Student: The target is a bacterial DNA-binding response regulator, possibly just one domain of it.

Its sequence is: MITILIVDDQEIVRQGLGIILRAQSDFQVVALAEDGERALELAREHQPDVVLMDIKMPRLNGIQATQKILQASKATQVIILTTFDTDELIFAGIRAGAKGYLLKDAPSQVLTDAIRRVHAGESILNPTVARKMLEEFKRVSQSPITTGRTPSPLLEKLTEREVEILQSMMNGLANKEIGVKLNLAEGTVKNHVSTILAKLHANDRTQAVVNALRQGIVEL

The starting minibinder, 65 residues long, is: SDTIRINISLPEFRRLMRVFVGEDMDYDLVDPAREKVKQRLYRSEEDFVQFLFELAAEINRAKLQ

In silico complex, binder last:
Amino acid sequence: MITILIVDDQEIVRQGLGIILRAQSDFQVVALAEDGERALELAREHQPDVVLMDIKMPRLNGIQATQKILQASKATQVIILTTFDTDELIFAGIRAGAKGYLLKDAPSQVLTDAIRRVHAGESILNPTVARKMLEEFKRVSQSPITTGRTPSPLLEKLTEREVEILQSMMNGLANKEIGVKLNLAEGTVKNHVSTILAKLHANDRTQAVVNALRQGIVEL
Amino acid sequence: SDTIRINISLPEFRRLMRVFVGEDMDYDLVDPAREKVKQRLYRSEEDFVQFLFELAAEINRAKLQ
């Protein structure tokens, strides 16, 4: 039996979720709460396995309740339900320690599956919420995220000039030869090579080439 | 196959994790997770974000103790 506390300020939502969850033979709904203070009281009393927490409640009670419930019970997990993705509420819930994040309009099978998986120790992030997080992530990142077989998005990403130099190193060119090819002074090439070594966490030129190839940073 | 690698510097990794852990993050808990991110192959950017969420959830739970 997985014991569940439902928290939402809207009675019809609480009752609707109650109907969905009570239909599952392995679930027991131990209480319903209309706000975060009541949720904390009931969580202390019942020590539920899983709390379904609406974070968009008056006075932002859901985030504080999530933190306090998780502090009071190491066995309890919180799944946050939301109707919409205001970025700060999403991230505040994650920071509070929730292990699941779902939309309220998710199909009932998605919700019941998420409860079982979170109780089993998994972390669950709805794909739509994941895409929103990725968009915010790209917005604050200074490096683009790439997909497929191309190199990953890196803050250590080599500059276009550094990639040219690294590819010349892979072709066996010495610093002087690289300088001739790229119209750079040999000292300038040496400085770029030093930077490339640092970015690739390599102690020497051979290791830098090996690390770049193994990590898929350069194309052959 | 269609996989991606994430090679991320420590400063960029900290900026990334600050989104999921917050401004008061403990670098002693966060910095070691960078190697876990670098060692893993991802099927998509969403797979990467899912893994970051898992790491952040562990870190955030540890802070509550």
């Amino acid at each position: 039996m997985i014991t569940i506390l439902i928290v939402d300020d809207q009675e019809i939502v609480r009752q609707g979720l109650g109907i969905i969850l009570r239909a599952q033979s392995d679930f027991q709904v131990v209480a319903l709460a209309e706000d975060g203070e009541r949720a904390l009281e009931l969580a202390r009393e019942h020590q539920p396995d899983v709390v379904l927490m609406d974070i968009k409640m008056p006075r932002l009670n859901g985030i504080q309740a999530t933190q306090k419930i998780l502090q009071a019970s190491k066995a309890t997990q919180v799944i946050i339900l939301t109707t919409f993705d205001t970025d700060e509420l999403i991230f505040a819930g994650i920071r509070a320690g929730a292990k699941g994040y779902l939309l309220k309009d998710a199909p009932s099978q998605v919700l019941t599956d998420a409860i079982r998986r979170v109780h089993a120790g998994e972390s669950i992030l709805n794909p739509t919420v994941a895409r929103k997080m990725l968009e915010e992530f790209k917005r604050v990142s200074q490096s683009p995220i790439t997909t497929g077989r191309t190199p990953s998005p890196l803050l250590e990403k080599l500059t276009e000039r550094e990639v040219e130099i690294l590819q010349s190193m892979m072709n066996g060119l010495a610093n002087k030869e690289i300088g001739v090819k790229l119209n750079l002074a040999e000292g300038t090439v040496k400085n770029h090579v030093s930077t490339i070594l640092a970015k690739l966490h390599a102690n020497d030129r051979t290791q830098a080439v090996v690390n770049a190839l193994r990590q898929g940073i350069v194309e052959l | 196959s269609d996989t991606i690698r994430i090679n991320i510097s420590l400063p960029e990794f900290r900026r990334l994790m600050r989104v999921f852990v917050g401004e008061d993050m403990d670098y002693d808990l966060v910095d070691p997770a960078r190697e876990k991110v670098k060692q893993r192959l991802y099927r998509s950017e969403e797979d990467f974000v899912q893994f970051l969420f898992e790491l952040a959830a562990e870190i955030n739970r540890a802070k509550l103790q």

Where does it sit on the target?

Tutor: Its first and third helices cover a largely hydrophobic patch that includes the target's Phe91, Ile94, Leu125, Met133, Leu134 and Phe137. Every structure and change in binding here is predicted by computer, not measured.

Student: In the first round, does S9T compromise recognition of the target?

Tutor: No, predicted recognition improves greatly, making this the running best. Ser9, in a binder loop, has no stable partner, and Thr9 only grazes the target's Ile145. The binder shifts, however, bringing its Ile6 against target Phe137 and its Leu16 against target Glu136 and Val140. The branched threonine may shape the loop in a way that helps these neighbours pack.

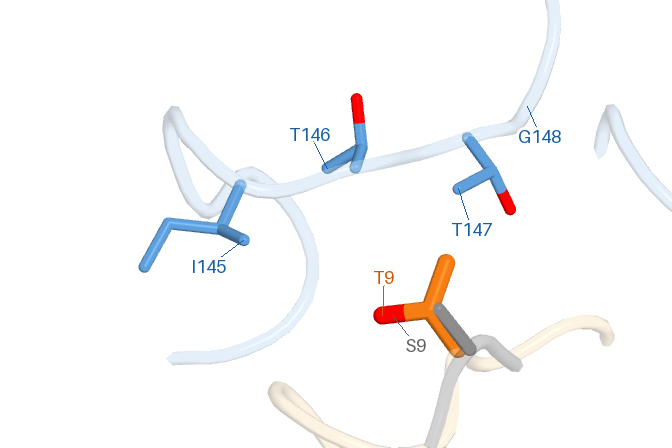
S9T near target Ile145 and Thr147, with the old binder overlaid on the new pose, the old side chain gray, the new orange and target residues blue. These views use one predicted model apiece and draw its polar contacts as dashes; the text goes by what most predictions agree on, which may be fewer bonds.

Student: Would F20W make it bind any differently from the running best?

Tutor: Yes, far more weakly in the prediction. Phe20, on the binder's first helix, lies against the target's Phe91, Ile94, Met133 and Glu136. Tryptophan keeps those partners, but the binder moves and its Leu52 leaves Met133. The larger ring probably crowds the site.

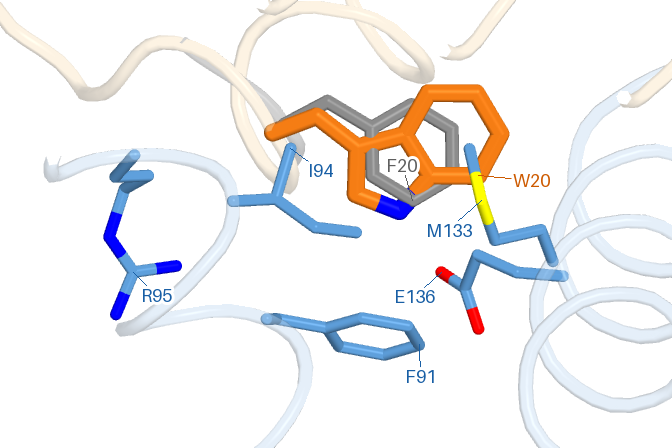
F20W among target Phe91, Ile94 and Met133, with the old binder overlaid on the new pose.

Student: Does F53M compromise binding relative to the running best?

Tutor: Yes, predicted binding suffers severely. Phe53, on the binder's third helix, nestles among the target's Ile94, Lys99, Tyr101, Ser123, Leu125 and Met133. With methionine, the binder cannot be placed reliably, which suggests that a flexible chain is a poor replacement for the broad, rigid ring.

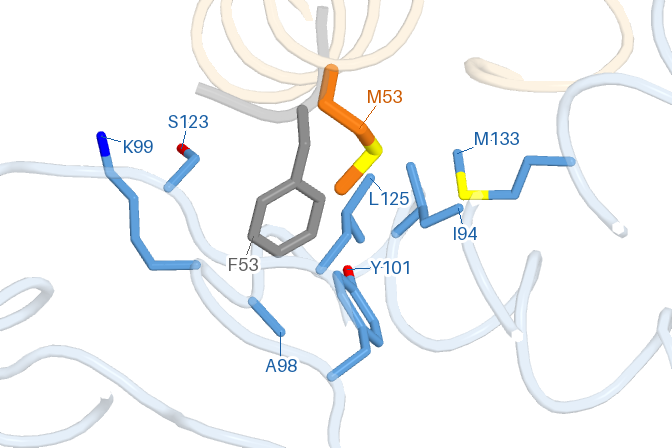
F53M with target Ile94, Tyr101, Leu125 and Met133.

Student: Does R61F impair recognition?

Tutor: Yes, recognition is predicted to weaken. Arg61, on the binder's third helix, rests on the target's Leu70 and Gly97 and hydrogen-bonds to Gln77 and the backbone of Lys74 and Thr76. Phenylalanine merely brushes Lys74. Although binder Arg15 gains a bond to the backbone of target Val140 in the altered pose, that apparently cannot make up for the lost polar network.

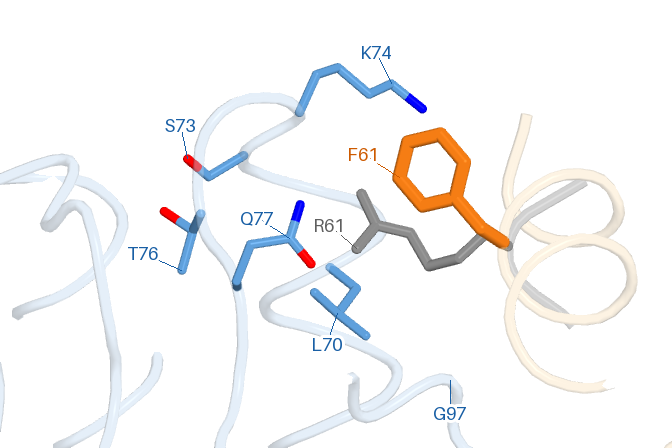
R61F beside target Leu70, Lys74, Thr76 and Gln77.

Student: Would V49A change how well it binds?

Tutor: Yes, it is expected to bind more strongly, and it becomes the running best. Val49, on the binder's third helix, touches the target's Ala130, Met133 and Leu134, and alanine gives up only Met133. As the binder resettles, its Phe48 reaches target Leu134 and its Glu12 reaches target Val140. A smaller side chain may let the helix seat more comfortably.

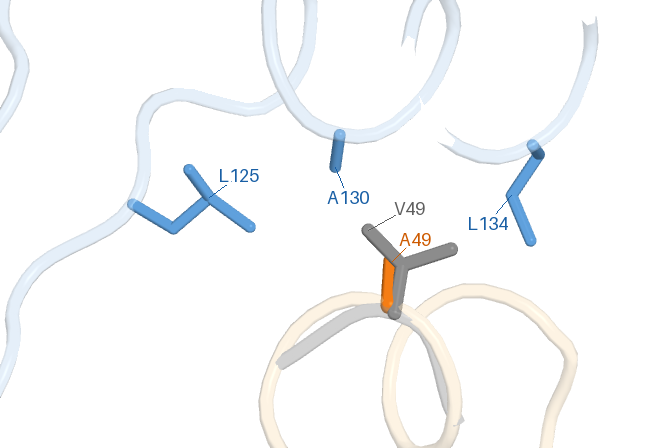
V49A near target Leu125, Ala130 and Leu134, with the old binder overlaid on the new pose.

Student: Do N7F and F20R together compromise binding?

Tutor: Yes, modelled binding is far poorer, with no dependable arrangement of the complex. The binder's loop residue Asn7 has no persistent contact to lose, whereas its Phe20 occupies the hydrophobic patch. Placing a charge there is the likelier problem, though this round cannot separate the substitutions.

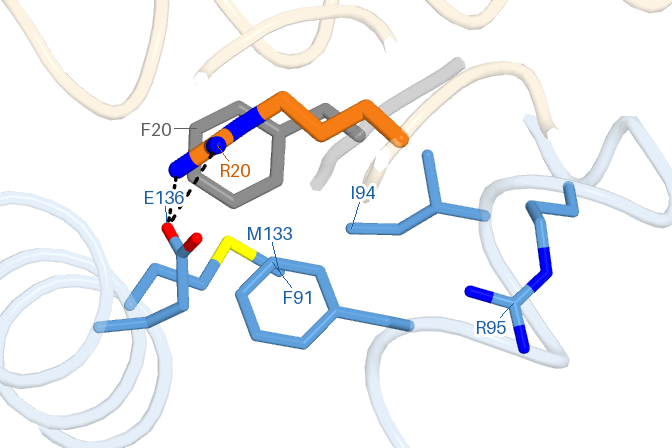
F20R with target Phe91, Ile94, Met133 and Glu136.

Student: Does L16F compromise recognition of the target?

Tutor: Yes, predicted recognition drops sharply. Leu16, on the binder's first helix, fits against the target's Glu136, Phe137 and Val140. Phenylalanine loses Val140, and the accompanying shift also parts binder Glu12 from Val140 and binder Leu52 from target Met133. The ring seems too bulky for this spot.

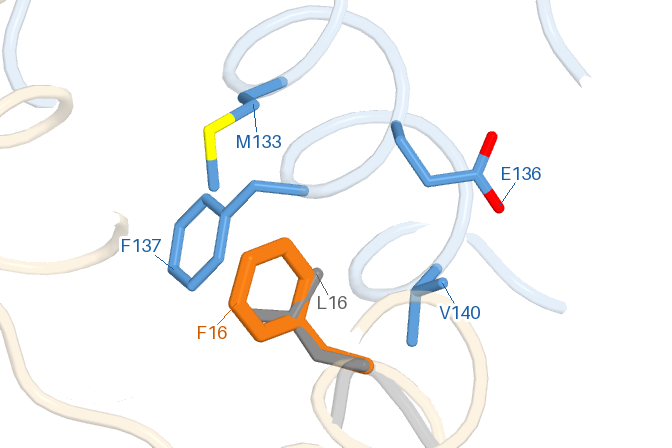
L16F near target Glu136, Phe137 and Val140, with the old binder overlaid on the new pose.

Student: Would V19T with F20L bind any differently from the running best?

Tutor: No, essentially no differently in the prediction, so neither is kept. On the binder's first helix, Thr19 retains valine's contacts with target Phe91, Arg95 and Glu136 and adds a hydrogen bond to Glu136. Binder Leu20 loses Glu136 but still covers target Phe91, Ile94 and Met133. Both substitutions may be harmless, or one may offset the other.

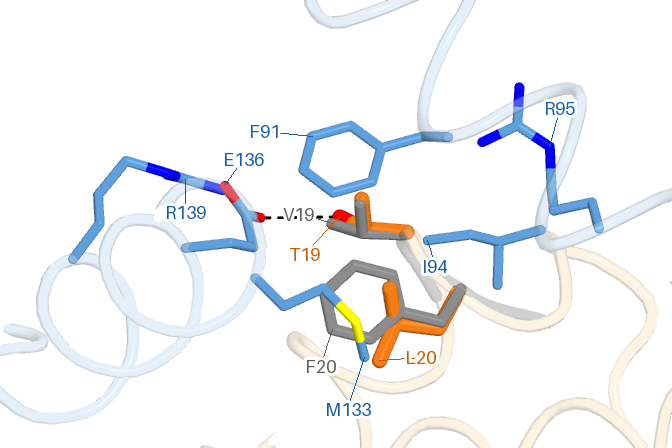
V19T and F20L near target Phe91, Ile94 and Glu136, with the old binder overlaid on the new pose.

Student: Does F53I compromise binding?

Tutor: Yes, computed binding falls a long way. The binder's Phe53 spans target residues including Ile94, Leu125 and Met133, while isoleucine yields no trustworthy placement. Hydrophobicity alone seems insufficient without the ring's reach and flat shape.

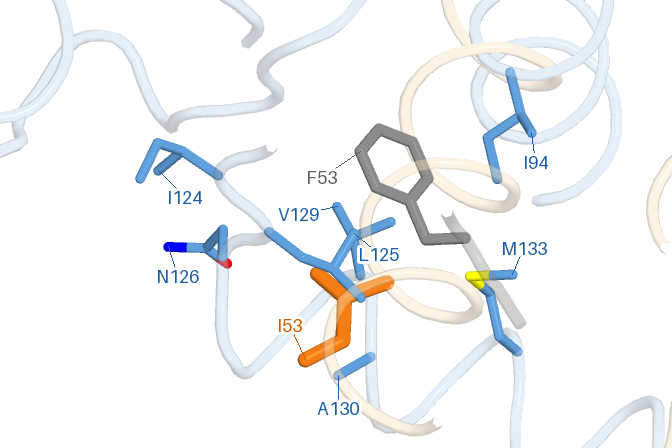
F53I near target Ile94, Leu125 and Met133, with the variant overlaid on the earlier pose.

Student: Does L16G impair recognition?

Tutor: Yes, recognition is predicted to be far worse, and the binder's position becomes uncertain. Glycine removes the side chain that meets target Glu136, Phe137 and Val140, and may also loosen the helix. Together with L16F, this points to a need for a medium-sized hydrophobic residue.

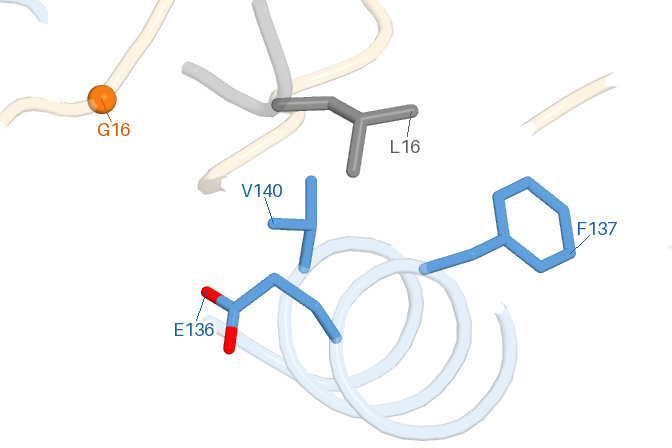
L16G near target Glu136, Phe137 and Val140, with the variant overlaid on the earlier pose.

Student: Would V19S with Q50V alter binding?

Tutor: Yes, predicted binding is stronger, and both join the running best. Binder Ser19 keeps valine's partners and adds a hydrogen bond to target Glu136. On the binder's third helix, Gln50's bond to the backbone of target Ser123 gives way to Val50 packing against Ser123 and Leu125. The pose adjusts, with binder Phe53 meeting target Tyr101 and binder Ala57 meeting target Gly97, though binder Asn60 loses its bond to target Ile94. A hydroxyl suits a carboxylate and valine suits leucine, so either substitution could contribute.

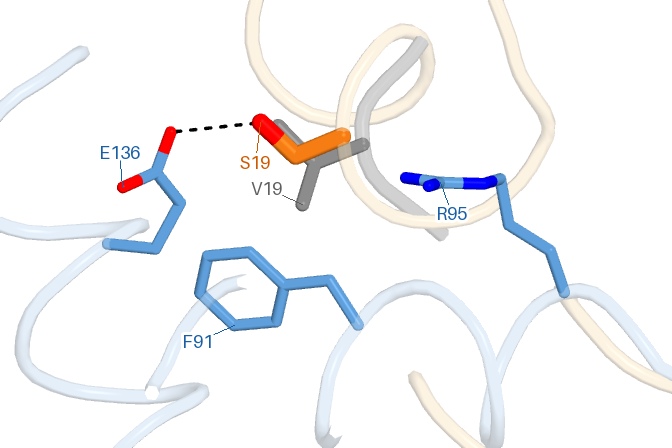
V19S with target Phe91, Arg95 and Glu136.

Student: Does E12H compromise binding relative to the running best?

Tutor: No, it roughly matches it in the prediction, and Glu12 stays. This residue on the binder's first helix trades contact with target Ser141 for target His201, suggesting that neither partner is decisive.

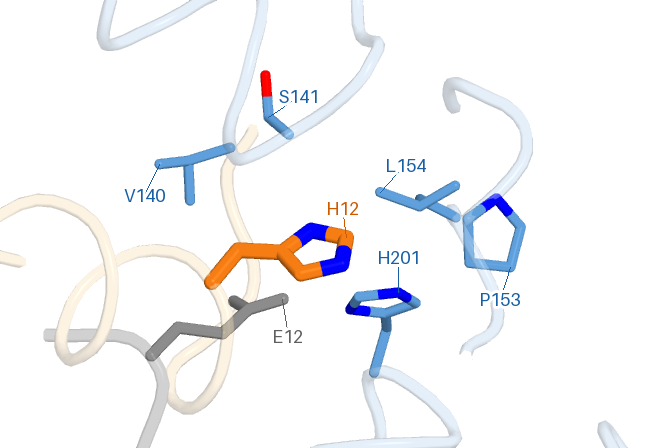
E12H with target Val140, Ser141 and His201.

Student: Do R15K and S19V compromise recognition?

Tutor: No, modelled recognition is essentially unaffected, and the running best stands. On the binder's first helix, Lys15 still touches target Val140 but lacks arginine's hydrogen bond to its backbone. Binder Val19 keeps target Phe91 and Arg95 but loses Glu136. Those lost bonds look dispensable, which hints, without proving it, that Q50V matters more in the earlier pair.

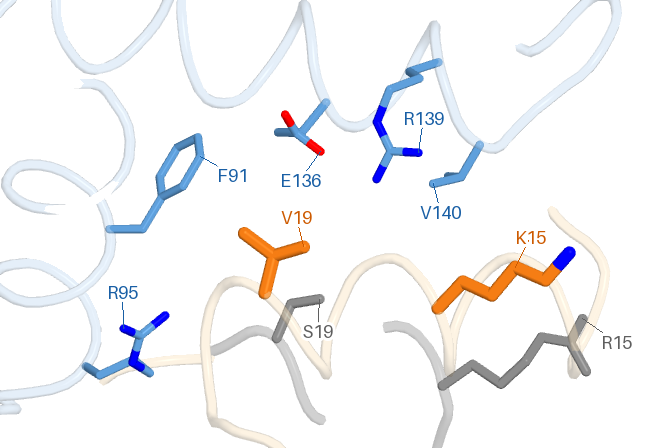
R15K and S19V with target Phe91, Arg95, Glu136 and Val140.

Student: Would A49V bind any differently in this background?

Tutor: Yes, it is expected to bind more weakly. Valine regains target Met133, but the binder moves, separating its Phe48 from target Leu134, its Val50 from target Leu125 and its Phe53 from target Gly100. The added bulk appears to cost its neighbours their fit.

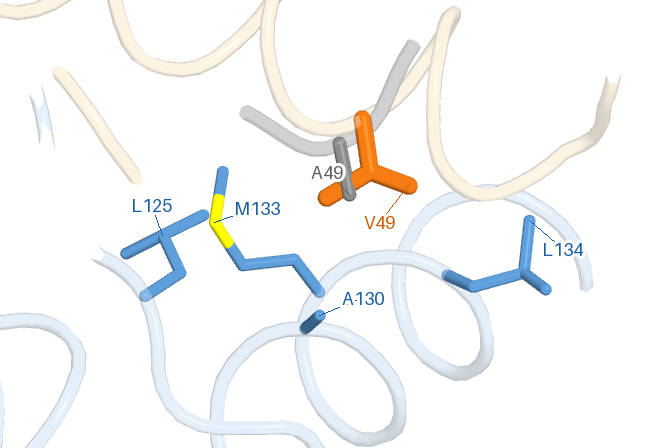
A49V with target Leu125, Ala130, Met133 and Leu134.

Student: Does I6V compromise binding?

Tutor: No, predicted binding is about level, and Ile6 is retained. In this binder loop, valine preserves isoleucine's contact with target Phe137 and also reaches Ile145. Either branched hydrophobic residue seems adequate.

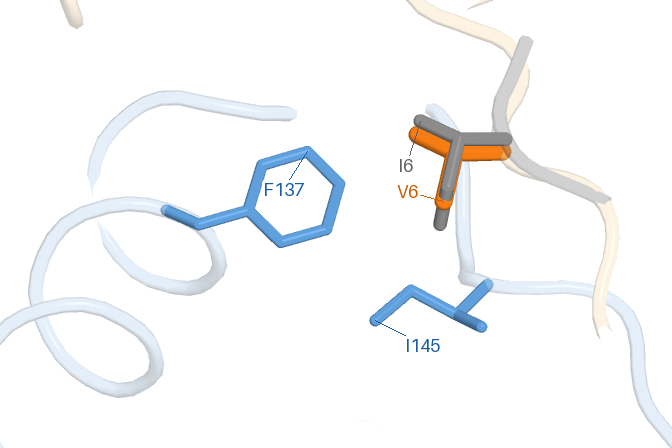
I6V near target Phe137 and Ile145, with the old binder overlaid on the new pose.

Student: Does F53M compromise recognition when made in the present running best?

Tutor: Yes, predicted recognition is again much poorer. This time methionine is placed in the site and reaches all the ring's target partners except Gly100. Farther along the helix, binder Arg61 loses target Gly97, and binder Leu64 loses target Gln67 and its bond to Gln71. Touching similar residues probably does not mean filling the space equally well.

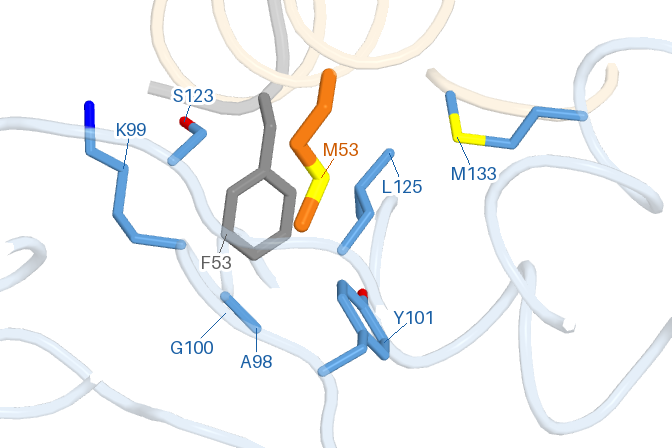
F53M with target Lys99, Gly100, Tyr101, Leu125 and Met133.

Student: Would G22W change binding?

Tutor: Yes, computed binding is weaker. Gly22, in a binder loop, only skims target Arg95, while tryptophan lies against both Arg95 and Gln67. These contacts do not explain the loss, though the loop may need glycine's backbone freedom.

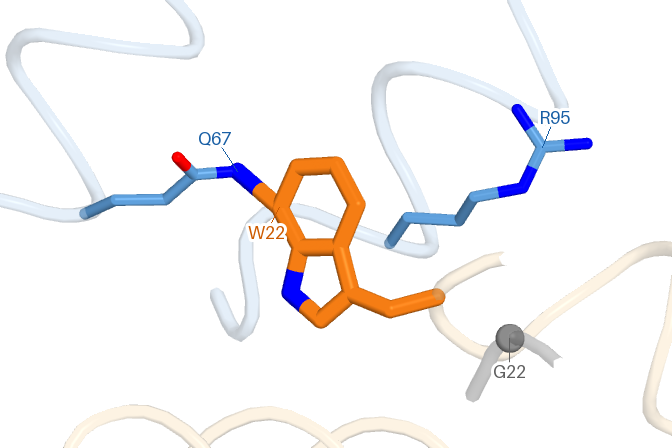
G22W with target Gln67 and Arg95.

Student: Does A49L compromise binding relative to the running best?

Tutor: Yes, the predicted loss is large. Leucine adds target Met133 to alanine's partners, Ala130 and Leu134, but binder Phe48 comes off Leu134 and binder Arg61 off target Gly97. The decline from alanine through valine to leucine suggests there is little room here.

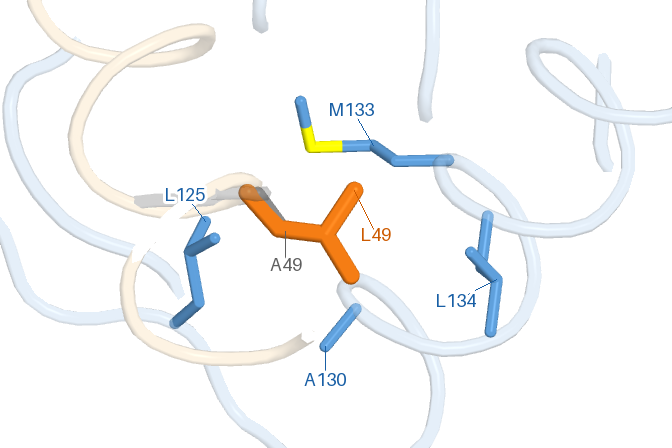
A49L near target Ala130, Met133 and Leu134, with the old binder overlaid on the new pose.

Student: Which design ranks highest overall?

Tutor: The one carrying S9T, V19S, V49A and Q50V. It is predicted to bind far better than the start, with a confidently modelled interface.

Its sequence is: SDTIRINITLPEFRRLMRSFVGEDMDYDLVDPAREKVKQRLYRSEEDFAVFLFELAAEINRAKLQ

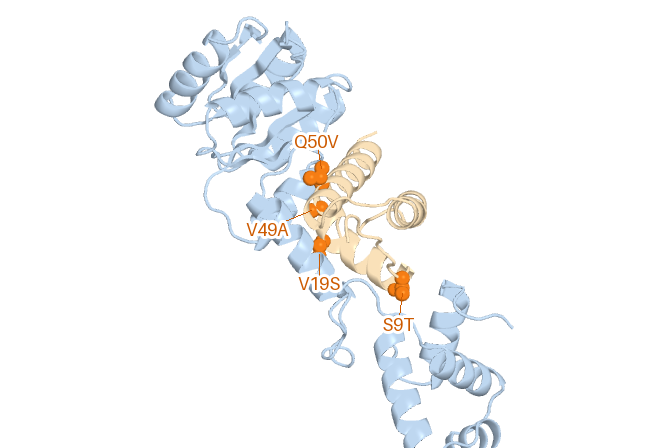
The whole final complex, with the target pale blue, the binder pale orange and side chains that differ from the start as orange spheres.

Student: So what does this target want from a binder?

Tutor: The predictions favor a closely fitted hydrophobic centre. The binder's Phe53 supplies a ring among target Ile94, Leu125 and Met133, its Leu16 a medium-sized chain against target Phe137 and Val140, and its Phe20 covers target Phe91, with leucine tolerated there alongside V19T. They also favor a small alanine at binder position 49, threonine at 9, arginine over phenylalanine at the polar edge at 61, and Ser19 paired with Val50. Positions 6, 12, 15 and 19 appear more forgiving.

They argue against methionine or isoleucine at 53, glycine or phenylalanine at 16, tryptophan or probably a charge at 20, tryptophan at 22, and extra bulk at 49. On this surface, a larger side chain can gain a contact and still lower predicted binding, so judge each substitution by how the whole interface settles.